# Mutating a minibinder against MetN

The target is MetN from Rhizobium meliloti, the ATP-binding protein of a methionine importer. Its binding site combines loops rich in hydrogen-bonding groups, hydrophobic patches and helices bearing arginines.

Target sequence: MTLPRSEISAGDAVVFDAVSKRFPASGGNTAFTALDNVSLAVARGSITGIIGRSGAGKSTLIRLVNGLEKPSSGKVFVDGVDVGALDEAGLRDLRRSVGMIFQHFNLLSSRTVFGNVALPLEIAGMDRRAIEQRVRPLLELVGLADKHGRYPAELSGGQKQRIGIARALATEPKLLLSDEATSALDPETTQSILELLRRINAELGLTVLLITHEMEVVKAVTSDVAVIDKGEIVERGHTFDVFTHSRHETTRALLSGLAGSKLPEAVARGLKPAAASGDRVVVRLTFFGAAAERPLISQLIQSVGAEVNIIAGTIDEIGGKPYGSLVVAYGADAETSGKAERFFTENGLVTEVLGYVA

Starting binder, 75 residues: MKKLKEILSKILELDPEDAEEMLEVFLNAVEEFLKEYKKGGGDPEDFEEELDDFLDKQEFFFLLLIDFFRARRRR

This is the structural model for those sequences.
């Protein structure tokens, strides 16, 4: 996808405009293209996720935004500023306006919680009273006010990440970049950190751009998502739409790893590609919005007039919107299947035939 | 060791007292890497590449601190 230059607007915090990045051969490494003609806009005030497999170009995108890399061709704009055109003074200004949250916490073991958050302010020469006035509210925001005097070795990974977030906020950035910030954390701690990021976005109005390979992270915290594969944006849009109406094979492959999407092994082993007389068809139903709030199973049974078995299912939310997935089985005969298919169509259900069972 | 040399070069451009402080910050980070590398049973043959990858991911943080050190002297 390509964005016309006339569509770069004040409403975008970050714009990639036909960006390519190539790395030459060096040492034991071969030449490769990390990004190939990438166009993407990150709306101001949004939480936007970039997802893809390892090596797909996610880290290169982040490094173009924070000024550590320059594009080989195309342009990257941050808050309207062409990053590739910046001199060293401009790059220093950019780094001050961007907060980074790292996978590895970058905490100094010799400093307390307070000392770690205060570090950039101390180096900048702020007096002790001003530093205290800046840091204490940040520690309250991240839930570490009562641990201000503790050292990193005394803390969990989630608490260490909260210190890193507070430190990133201390410089009063306009954009927060998260580079796999939760990948080293357990699921419960991950959710806690994602809720903190959501609160920071809502309360401070900060734009958040995060990269991850974990679809659960994207599902939990983002409003918008872009899928990158082999250096190209292969799909993008509102998170809900991308999750419920994915169009690209890579997106579907990433989604297949979500909890609740797999068939029970016994059913999977029995699946046939074609029906014999008396068989049942196995169908995945996806539903959202108003459909997710209705008594679909009872209505389906009434419409079909026959037995419908529920094999698997999940009821959940994506971006705060109701979402559901059910796997059902019913008679494969033309009459039963025809009634079921009519019901699915009339109710706007997305369906996928998985196969047949006896 | 390319990233190591790049970061150290920038640290050494600071005034001596600032360079000493920044070097302490930098060496603490490398020490943390070494502790995790030994704890994880790291292969000596991969050490240089893994250290360089670690420093590559930390580069933004180090540059930000160096920026603040430079700004301190202009006051």
């Amino acid at each position: 996808m390509t964005l016309p230059r006339s569509e770069i607007s004040a409403g975008d915090a970050v714009v990639f405009d036909a960006v390519s990045k190539r790395f030459p051969a060096s040492g034991g490494n071969t030449a490769f293209t990390a990004l190939d003609n990438v166009s993407l806009a990150v709306a101001r005030g949004s939480i936007t996720g970039i997802i893809g497999r390892s090596g797909a170009g996610k880290s290169t995108l982040i490094r173009l935004v924070n000024g550590l890399e320059k594009p080989s061709s195309g342009k990257v704009f941050v808050d309207g500023v062409d990053v590739g055109a910046l001199d060293e003074a401009g790059l220093r200004d950019l780094r001050r306006s961007v907060g980074m949250i790292f996978q590895h916490f970058n905490l100094l073991s010799s400093r307390t919680v307070f000392g770690n958050v205060a570090l950039p302010l101390e180096i900048a020469g702020m007096d002790r009273r001003a530093i205290e006035q800046r840091v204490r509210p940040l520690l309250e925001l991240v839930g570490l006010a009562d641990k201000h005097g503790r050292y990193p070795a005394e803390l969990s990974g989630g608490q260490k990440q909260r210190i890193g977030i507070a430190r990133a906020l201390a410089t009063e950035p306009k954009l927060l970049l998260s580079d796999e910030a939760t990948s080293a954390l357990d699921p419960e701690t991950t959710q806690s950190i994602l809720e903190l990021l959501r609160r920071i976005n809502a309360e401070l109005g900060l734009t958040v751009l995060l990269i991850t390979h974990e679809m659960e992270v994207v599902k939990a915290v983002t409003s918008d998502v872009a899928v990158i594969d082999k250096g190209e944006i292969v799909e993008r849009g509102h998170t809900f739409d991308v999750f419920t109406h994915s169009r690209h094979e890579t997106t579907r492959a990433l989604l297949s790893g979500l909890a609740g999407s797999k068939l029970p092994e016994a059913v999977a082993r029995g699946l046939k590609p074609a029906a014999a007389s008396g068989d049942r068809v196995v169908v995945r139903l996806t539903f959202f919005g108003a459909a997710a709030e209705r008594p679909l199973i009872s209505q389906l049974i009434q419409s079909v007039g026959a037995e419908v078995n529920i094999i698997a299912g999940t009821i959940d939310e994506i971006g705060g919107k109701p979402y559901g997935s059910l796997v059902v089985a019913y008679g494969a005969d033309a009459e039963t299947s025809g009634k079921a298919e009519r019901f699915f169509t009339e109710n706007g259900l997305v369906t996928e035939v998985l196969g047949y069972v006896a | 060791m390319k990233k190591l040399k790049e970061i150290l070069s920038k640290i050494l451009e600071l005034d001596p007292e600032d360079a000493e402080e920044m070097l302490e910050v930098f060496l603490n980070a490398v020490e943390e890497f070494l502790k995790e590398y030994k704890k994880g049973g790291g292969d000596p043959e991969d050490f240089e590449e893994e250290l360089d990858d670690f420093l590559d991911k930390q580069e933004f943080f180090f540059l930000l601190l160096i920026d603040f050190f430079r700004a301190r002297r202009r006051r």

All structures here are computed, as is every verdict on whether a mutation strengthens, weakens or preserves binding; nothing is measured. Each variant is compared with the template, the best design so far. Mutated residues belong to the binder, and the partners they touch belong to the target.

## Lys57 to Glu, Leu65 to Met

In binder helix 3, Lys57 grazes Phe102, while Leu65 rests against Leu119, Pro120 and Ile123. What follows from a charge reversal and a more flexible hydrophobic side chain?

Result: The pair is predicted to be advantageous and becomes the template. In a shifted pose, Glu57 hydrogen-bonds to the backbone of Gln103 and His104 and to the His104 side chain; Met65 meets Leu108 and Leu119. A carboxylate plausibly suits this loop's donors, though either mutation may contribute.

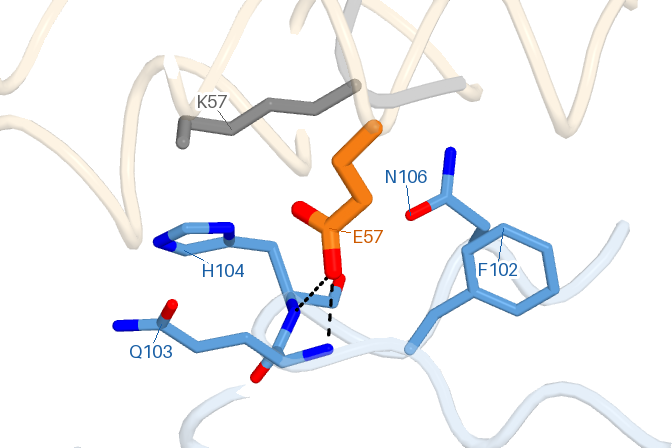
Lys57 to Glu beside target Phe102, Gln103, His104 and Asn106, with the old side chain gray, the new orange and the target blue. Only one of the repeated predictions is pictured each time, with dashes for its possible hydrogen bonds; the text goes by what most predictions agree on, which may be fewer bonds.

## Glu32 to Phe, Glu57 to His

Glu32, in helix 2, lies against His104 and Phe105, and Glu57 bonds to the same loop. Can rings replace both acids?

Result: Affinity is expected to fall sharply. Phe32 still touches the loop, but His57 turns to Ser59 and Asp179, and binder Glu36 loses its bonds to Gln103 and His104. Dismantling that network is the likely cost.

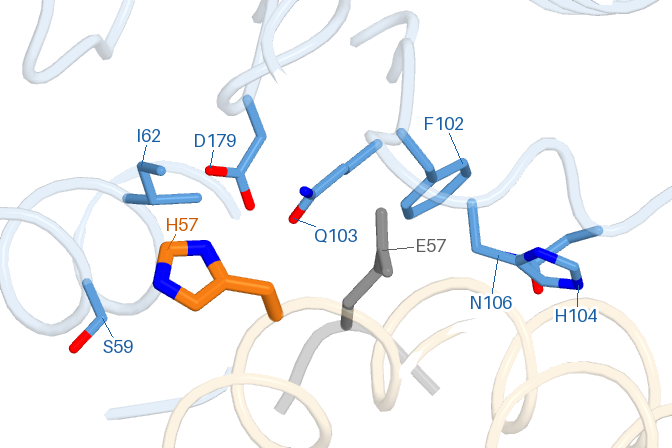
Glu57 to His among target Ser59, Gln103, His104 and Asp179.

## Asp53 to Glu, Gln58 to Glu

In helix 3, Asp53 hydrogen-bonds to Ser59, and Gln58 to Asn106. What happens when one lengthens and the other gains a charge?

Result: This variant is predicted to be damaging. Glu58 keeps Asn106, but Glu53 has no steady partner and the pose moves, taking binder Glu21 off Leu108 and Ser110. Those losses may outweigh new contacts elsewhere.

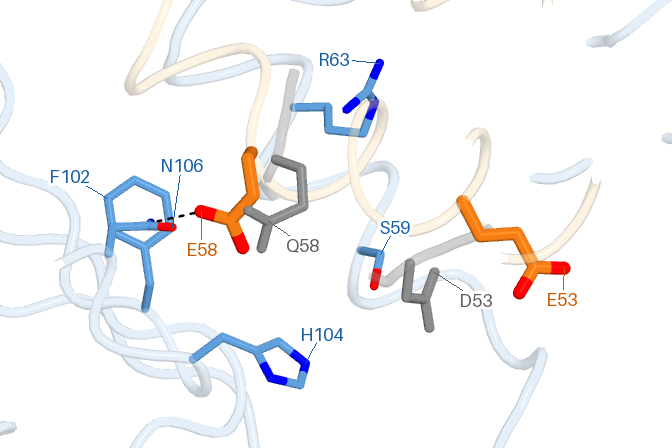
Asp53 to Glu and Gln58 to Glu, with target Ser59 and Asn106.

## Glu24 to Asp, Glu49 to Tyr

Glu24 in helix 2 brushes Ser109; Glu49 in helix 3 bonds to Ser54 and the Gly55 backbone. How do a shorter acid and a ring fare?

Result: Both together are predicted to be tolerated, and the template stays. Asp24 bonds to Ser109 and Tyr49 leans on Gly55, perhaps offsetting the lost bonds.

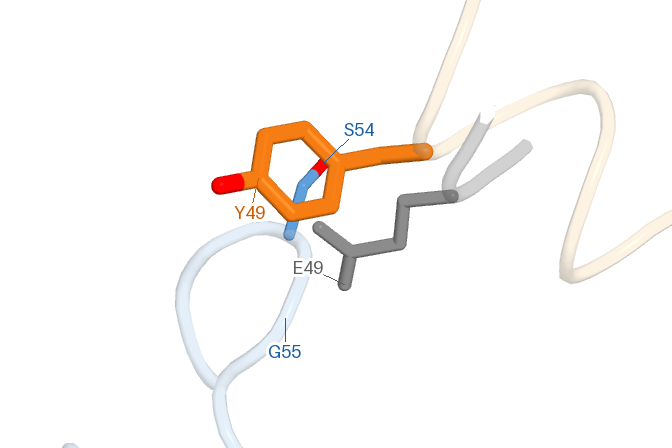
Glu49 to Tyr near target Ser54 and Gly55.

## Phe33 to Leu, Lys39 to Ile

In helix 2, Phe33 contacts His104 and Lys39 scarcely reaches Leu185. Do the ring and the charge matter?

Result: Predicted binding is essentially unchanged, so neither mutation is kept. Leu33 seems to cover His104 adequately, while Ile39 makes no lasting contact.

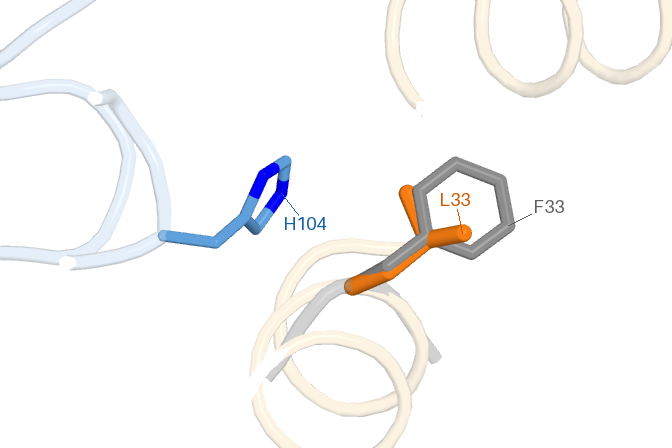
Phe33 to Leu beside target His104.

## Glu36 to Thr, Phe61 to Gln

Glu36 in helix 2 bonds to Gln103 and His104; Phe61 in helix 3 sits against Phe102 and Asn106. Will neutral polar residues serve?

Result: The pair is predicted to be severely damaging. No reliable pose emerges, so new contacts cannot be read. Removing both an acid and a ring from one target loop may be responsible.

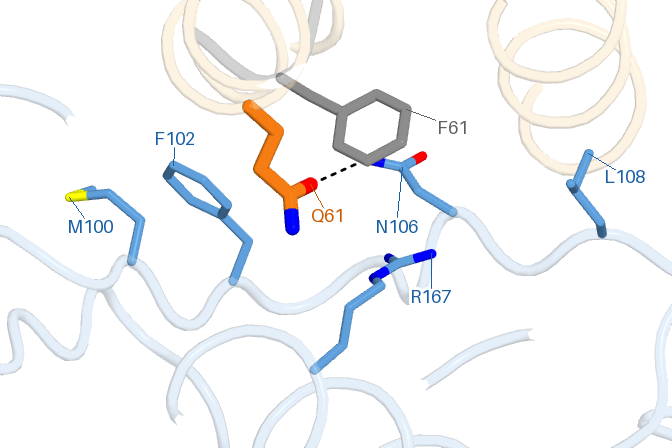
Phe61 to Gln, with target Met100, Phe102 and Asn106.

## Glu21 to Gln, Glu32 to Phe

Glu21 touches Leu108 and bonds to Ser110, while Glu32 meets His104 and Phe105. What if helix 2 gives up both charges?

Result: These mutations are expected to reduce affinity greatly. The binder shifts, Gln21 disengages and Phe32 retains only His104. Binder Glu36 again loses its Gln103 bond, suggesting that a ring at 32 disturbs its neighbors.

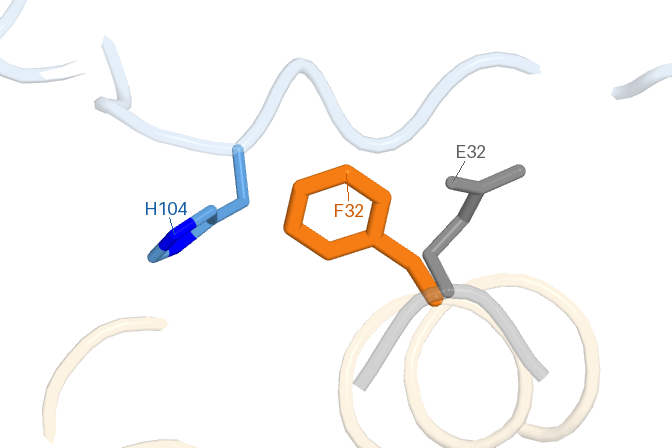
Glu32 to Phe near target His104, with the old binder overlaid on the new pose.

## Phe54 to Met, Phe61 to Asn

Phe54 contacts His104, and Phe61 contacts Phe102 and Asn106. How does helix 3 respond to replacing both rings?

Result: A large loss of affinity is predicted. The pose changes, Met54 loses touch and Asn61 holds only Phe102. Neither replacement offers a broad, flat face, which probably weakens packing.

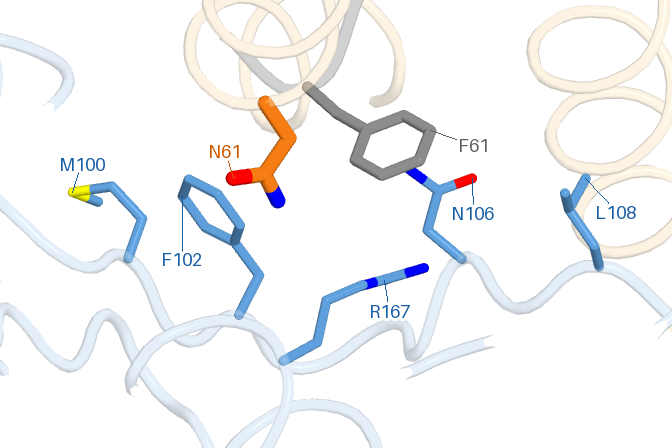
Phe61 to Asn near target Phe102 and Asn106.

## Phe60 to Thr, Phe61 to Tyr

Phe60 nestles among Asn66, Leu68, Arg95, Met100 and Phe102; Phe61 adjoins Phe102 and Asn106. What comes of shrinking one and adding a hydroxyl to the other?

Result: The pair is expected to enhance affinity and is carried forward. Thr60 hydrogen-bonds to Arg63, Tyr61 preserves the ring's contacts, and binder Glu32 gains a salt bridge to Lys160 as the pose shifts. Less bulk at 60 may permit better seating, but the two effects are not separated.

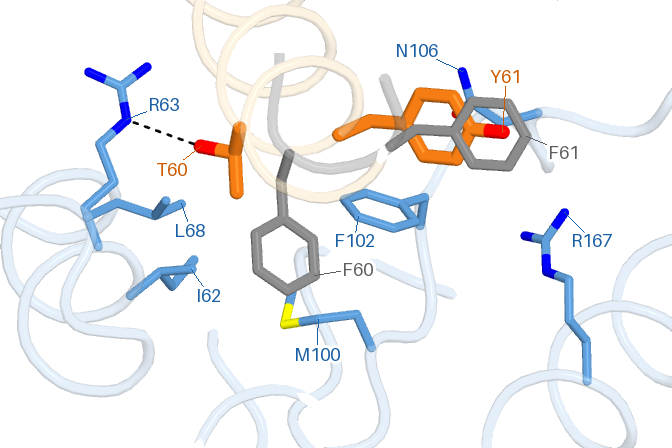
Phe60 to Thr and Phe61 to Tyr, with target Arg63, Phe102 and Asn106.

## Glu57 to Phe, Tyr61 to Phe

Glu57 bonds to Gln103 and His104, and Tyr61 lies on Phe102 and Asn106. Does this surface prefer more hydrophobic partners?

Result: The change is predicted to be damaging. Phe61 keeps the same partners, but Phe57 moves to Ser59, Ile62 and Asp179. Its inability to hydrogen-bond is a likely cause, although the missing hydroxyl at 61 could also matter.

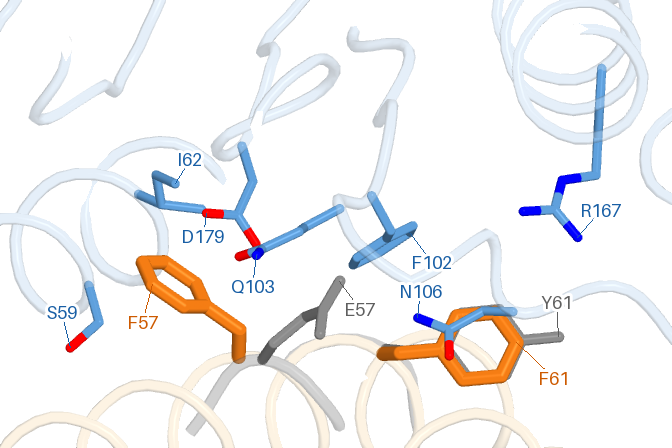
Glu57 to Phe and Tyr61 to Phe, with target Ser59, Phe102 and Asp179.

## Asp53 to Thr, Asp56 to Asn

Asp53 now bonds to Ser54, while Asp56 touches Ser59 and forms a salt bridge with Arg63. What does neutralizing both do?

Result: It is expected to reduce affinity. Thr53 keeps the Ser54 bond and Asn56 retains a backbone hydrogen bond with Arg63, but the salt bridge disappears, pointing to lost charge attraction.

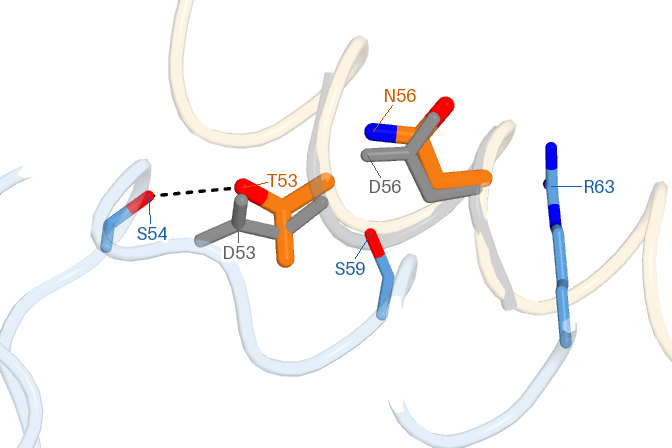
Asp53 to Thr and Asp56 to Asn, with target Ser54, Ser59 and Arg63.

## Glu49 to Leu, Gln58 to Pro

Glu49 bonds to Ser54, and Gln58 to Asn106. Can nonpolar residues take their places?

Result: The prediction is heavily damaging. Leu49 disengages, Pro58 hardly reaches Asn106, and binder Val25 leaves Asn106 and Leu108. Proline, lacking a backbone NH, may also distort helix 3.

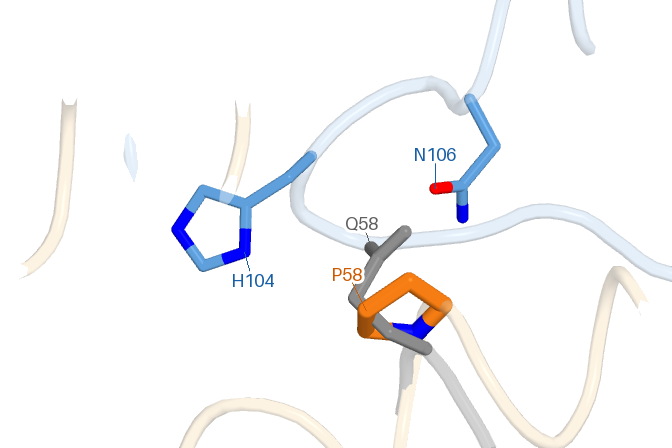
Gln58 to Pro near target His104 and Asn106.

## Phe69 to Trp, Ala71 to Pro

Late in helix 3, Phe69 contacts Ile123 and Ala71 skims Arg92. How do a larger ring and a proline behave here?

Result: They are predicted to be tolerated, leaving the template in place. Trp69 keeps Ile123, and Pro71 has no steady partner. Proline is probably less disruptive near the helix's end.

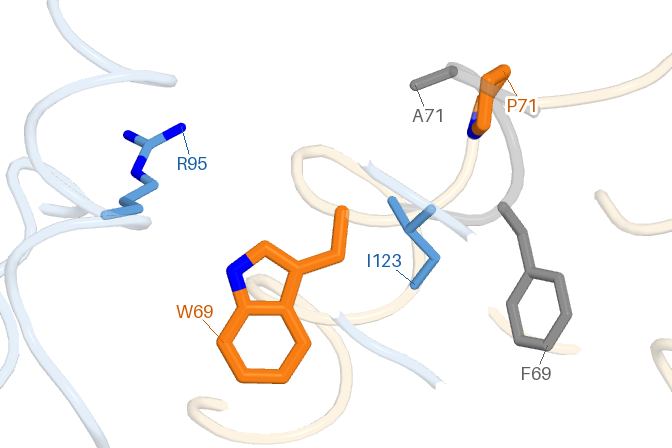
Phe69 to Trp and Ala71 to Pro near target Arg95 and Ile123, with the old binder overlaid on the new pose.

## Glu32 to Tyr, Phe33 to Gln

Glu32 contacts His104 and Phe105 and pairs with Lys160; Phe33 now only grazes His104. Do uncharged polar groups suit these positions?

Result: A steep drop in affinity is expected. Tyr32 keeps just His104, Gln33 is unengaged, and binder Glu36 loses its Gln103 bond. The missing salt bridge probably contributes.

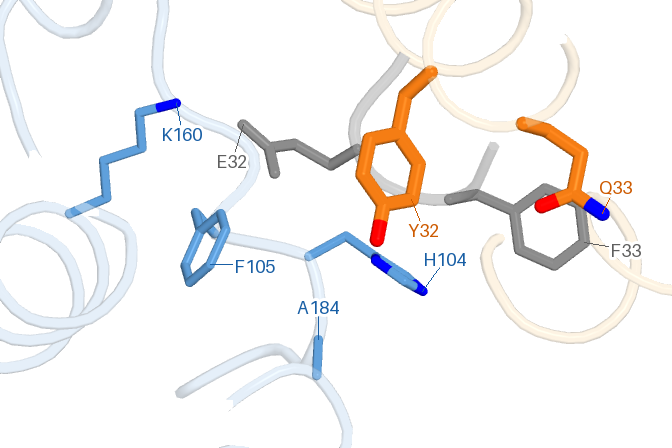
Glu32 to Tyr and Phe33 to Gln, with target His104, Phe105 and Lys160.

## Glu32 to Met, Phe33 to Asp

Suppose flexible methionine replaces Glu32 beside His104, Phe105 and Lys160, and the acid moves to the lightly engaged position 33. Does its placement matter?

Result: This variant is predicted to be strongly damaging. Neither new residue holds the target, and binder Glu36 and Glu49 lose hydrogen bonds. An acid next door apparently cannot stand in for Glu32.

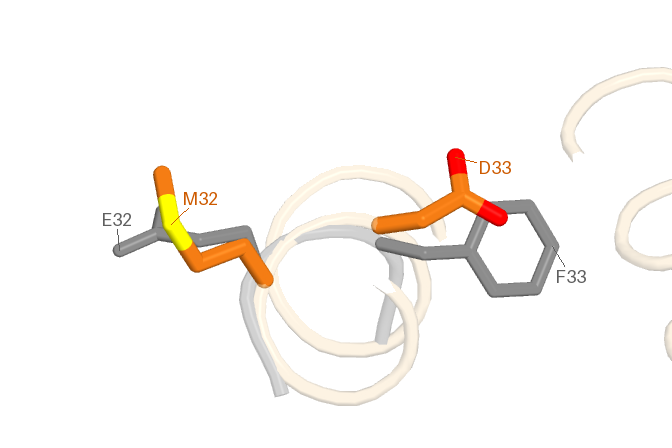
Glu32 to Met and Phe33 to Asp, with the old binder overlaid on the new pose.

## Asp53 to Glu, Asp67 to Lys

Along helix 3, Asp53 bonds to Ser54 and Asp67 forms a salt bridge with Arg95. What if the first lengthens and the second reverses charge?

Result: The combination is predicted to be advantageous and becomes the template. Glu53 both bonds to and presses against Ser54; Lys67 lies along Leu68 and Arg95 despite the like charge. Binder Glu24 gains bonds to the Ser109 and Ser110 backbone. These additions may outweigh repulsion. Glu53 also appeared in a damaging pair, so its value may depend on context.

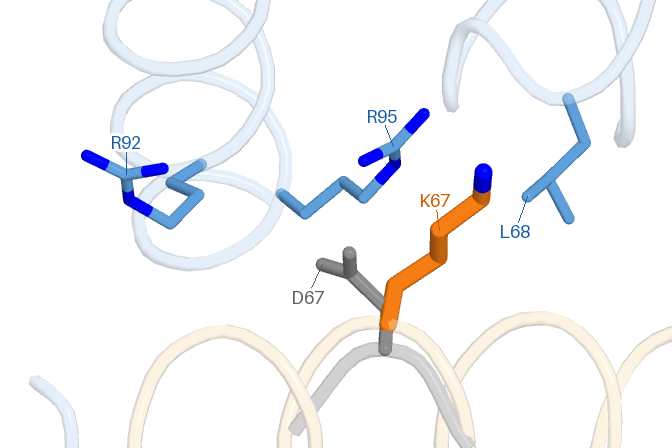
Asp67 to Lys among target Leu68, Arg92 and Arg95.

## Val25 to Ala, Leu64 to Phe

Val25 in helix 2 touches Asn106 and Leu108; Leu64 in helix 3 touches Asn66, Leu68 and Arg95. Can bulk move between helices?

Result: The trade is expected to reduce affinity substantially. Ala25 loses Leu108, Phe64 exchanges Arg95 for Met100, and binder Phe68 also leaves Arg95. The original branched side chains probably fit better.

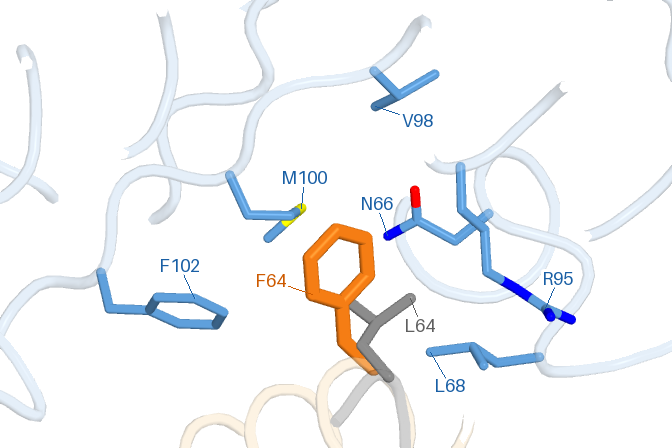
Leu64 to Phe among target Asn66, Leu68, Arg95 and Met100.

## What MetN wants from a binder

The best design carries Asp53 to Glu, Lys57 to Glu, Phe60 to Thr, Phe61 to Tyr, Leu65 to Met and Asp67 to Lys. It is predicted to bind far better than the start, with a confidently modelled interface.

Final sequence: MKKLKEILSKILELDPEDAEEMLEVFLNAVEEFLKEYKKGGGDPEDFEEELDEFLDEQETYFLLMIKFFRARRRR

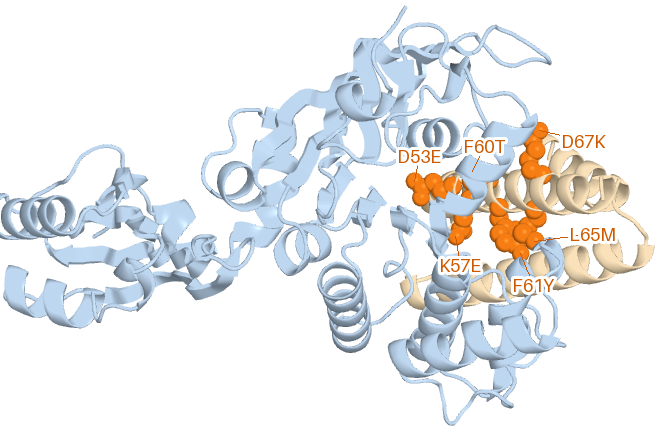
The final complex, with the target pale blue, the binder pale orange and mutated side chains as orange spheres.

The predictions favor glutamates at binder positions 32, 36 and 57 around target Gln103, His104 and Lys160, and an aromatic ring at 61 against target Phe102. They also favor acids at binder 49, 53 and 56, glutamine at 58, threonine at 60 alongside tyrosine at 61, and branched hydrophobic residues at 25 and 64.

They disfavor replacing binder Glu32 or Glu57, putting an amide side chain at 61, or placing proline in the middle of helix 3. Because every variant changes a pair of residues, each single-position preference remains an inference.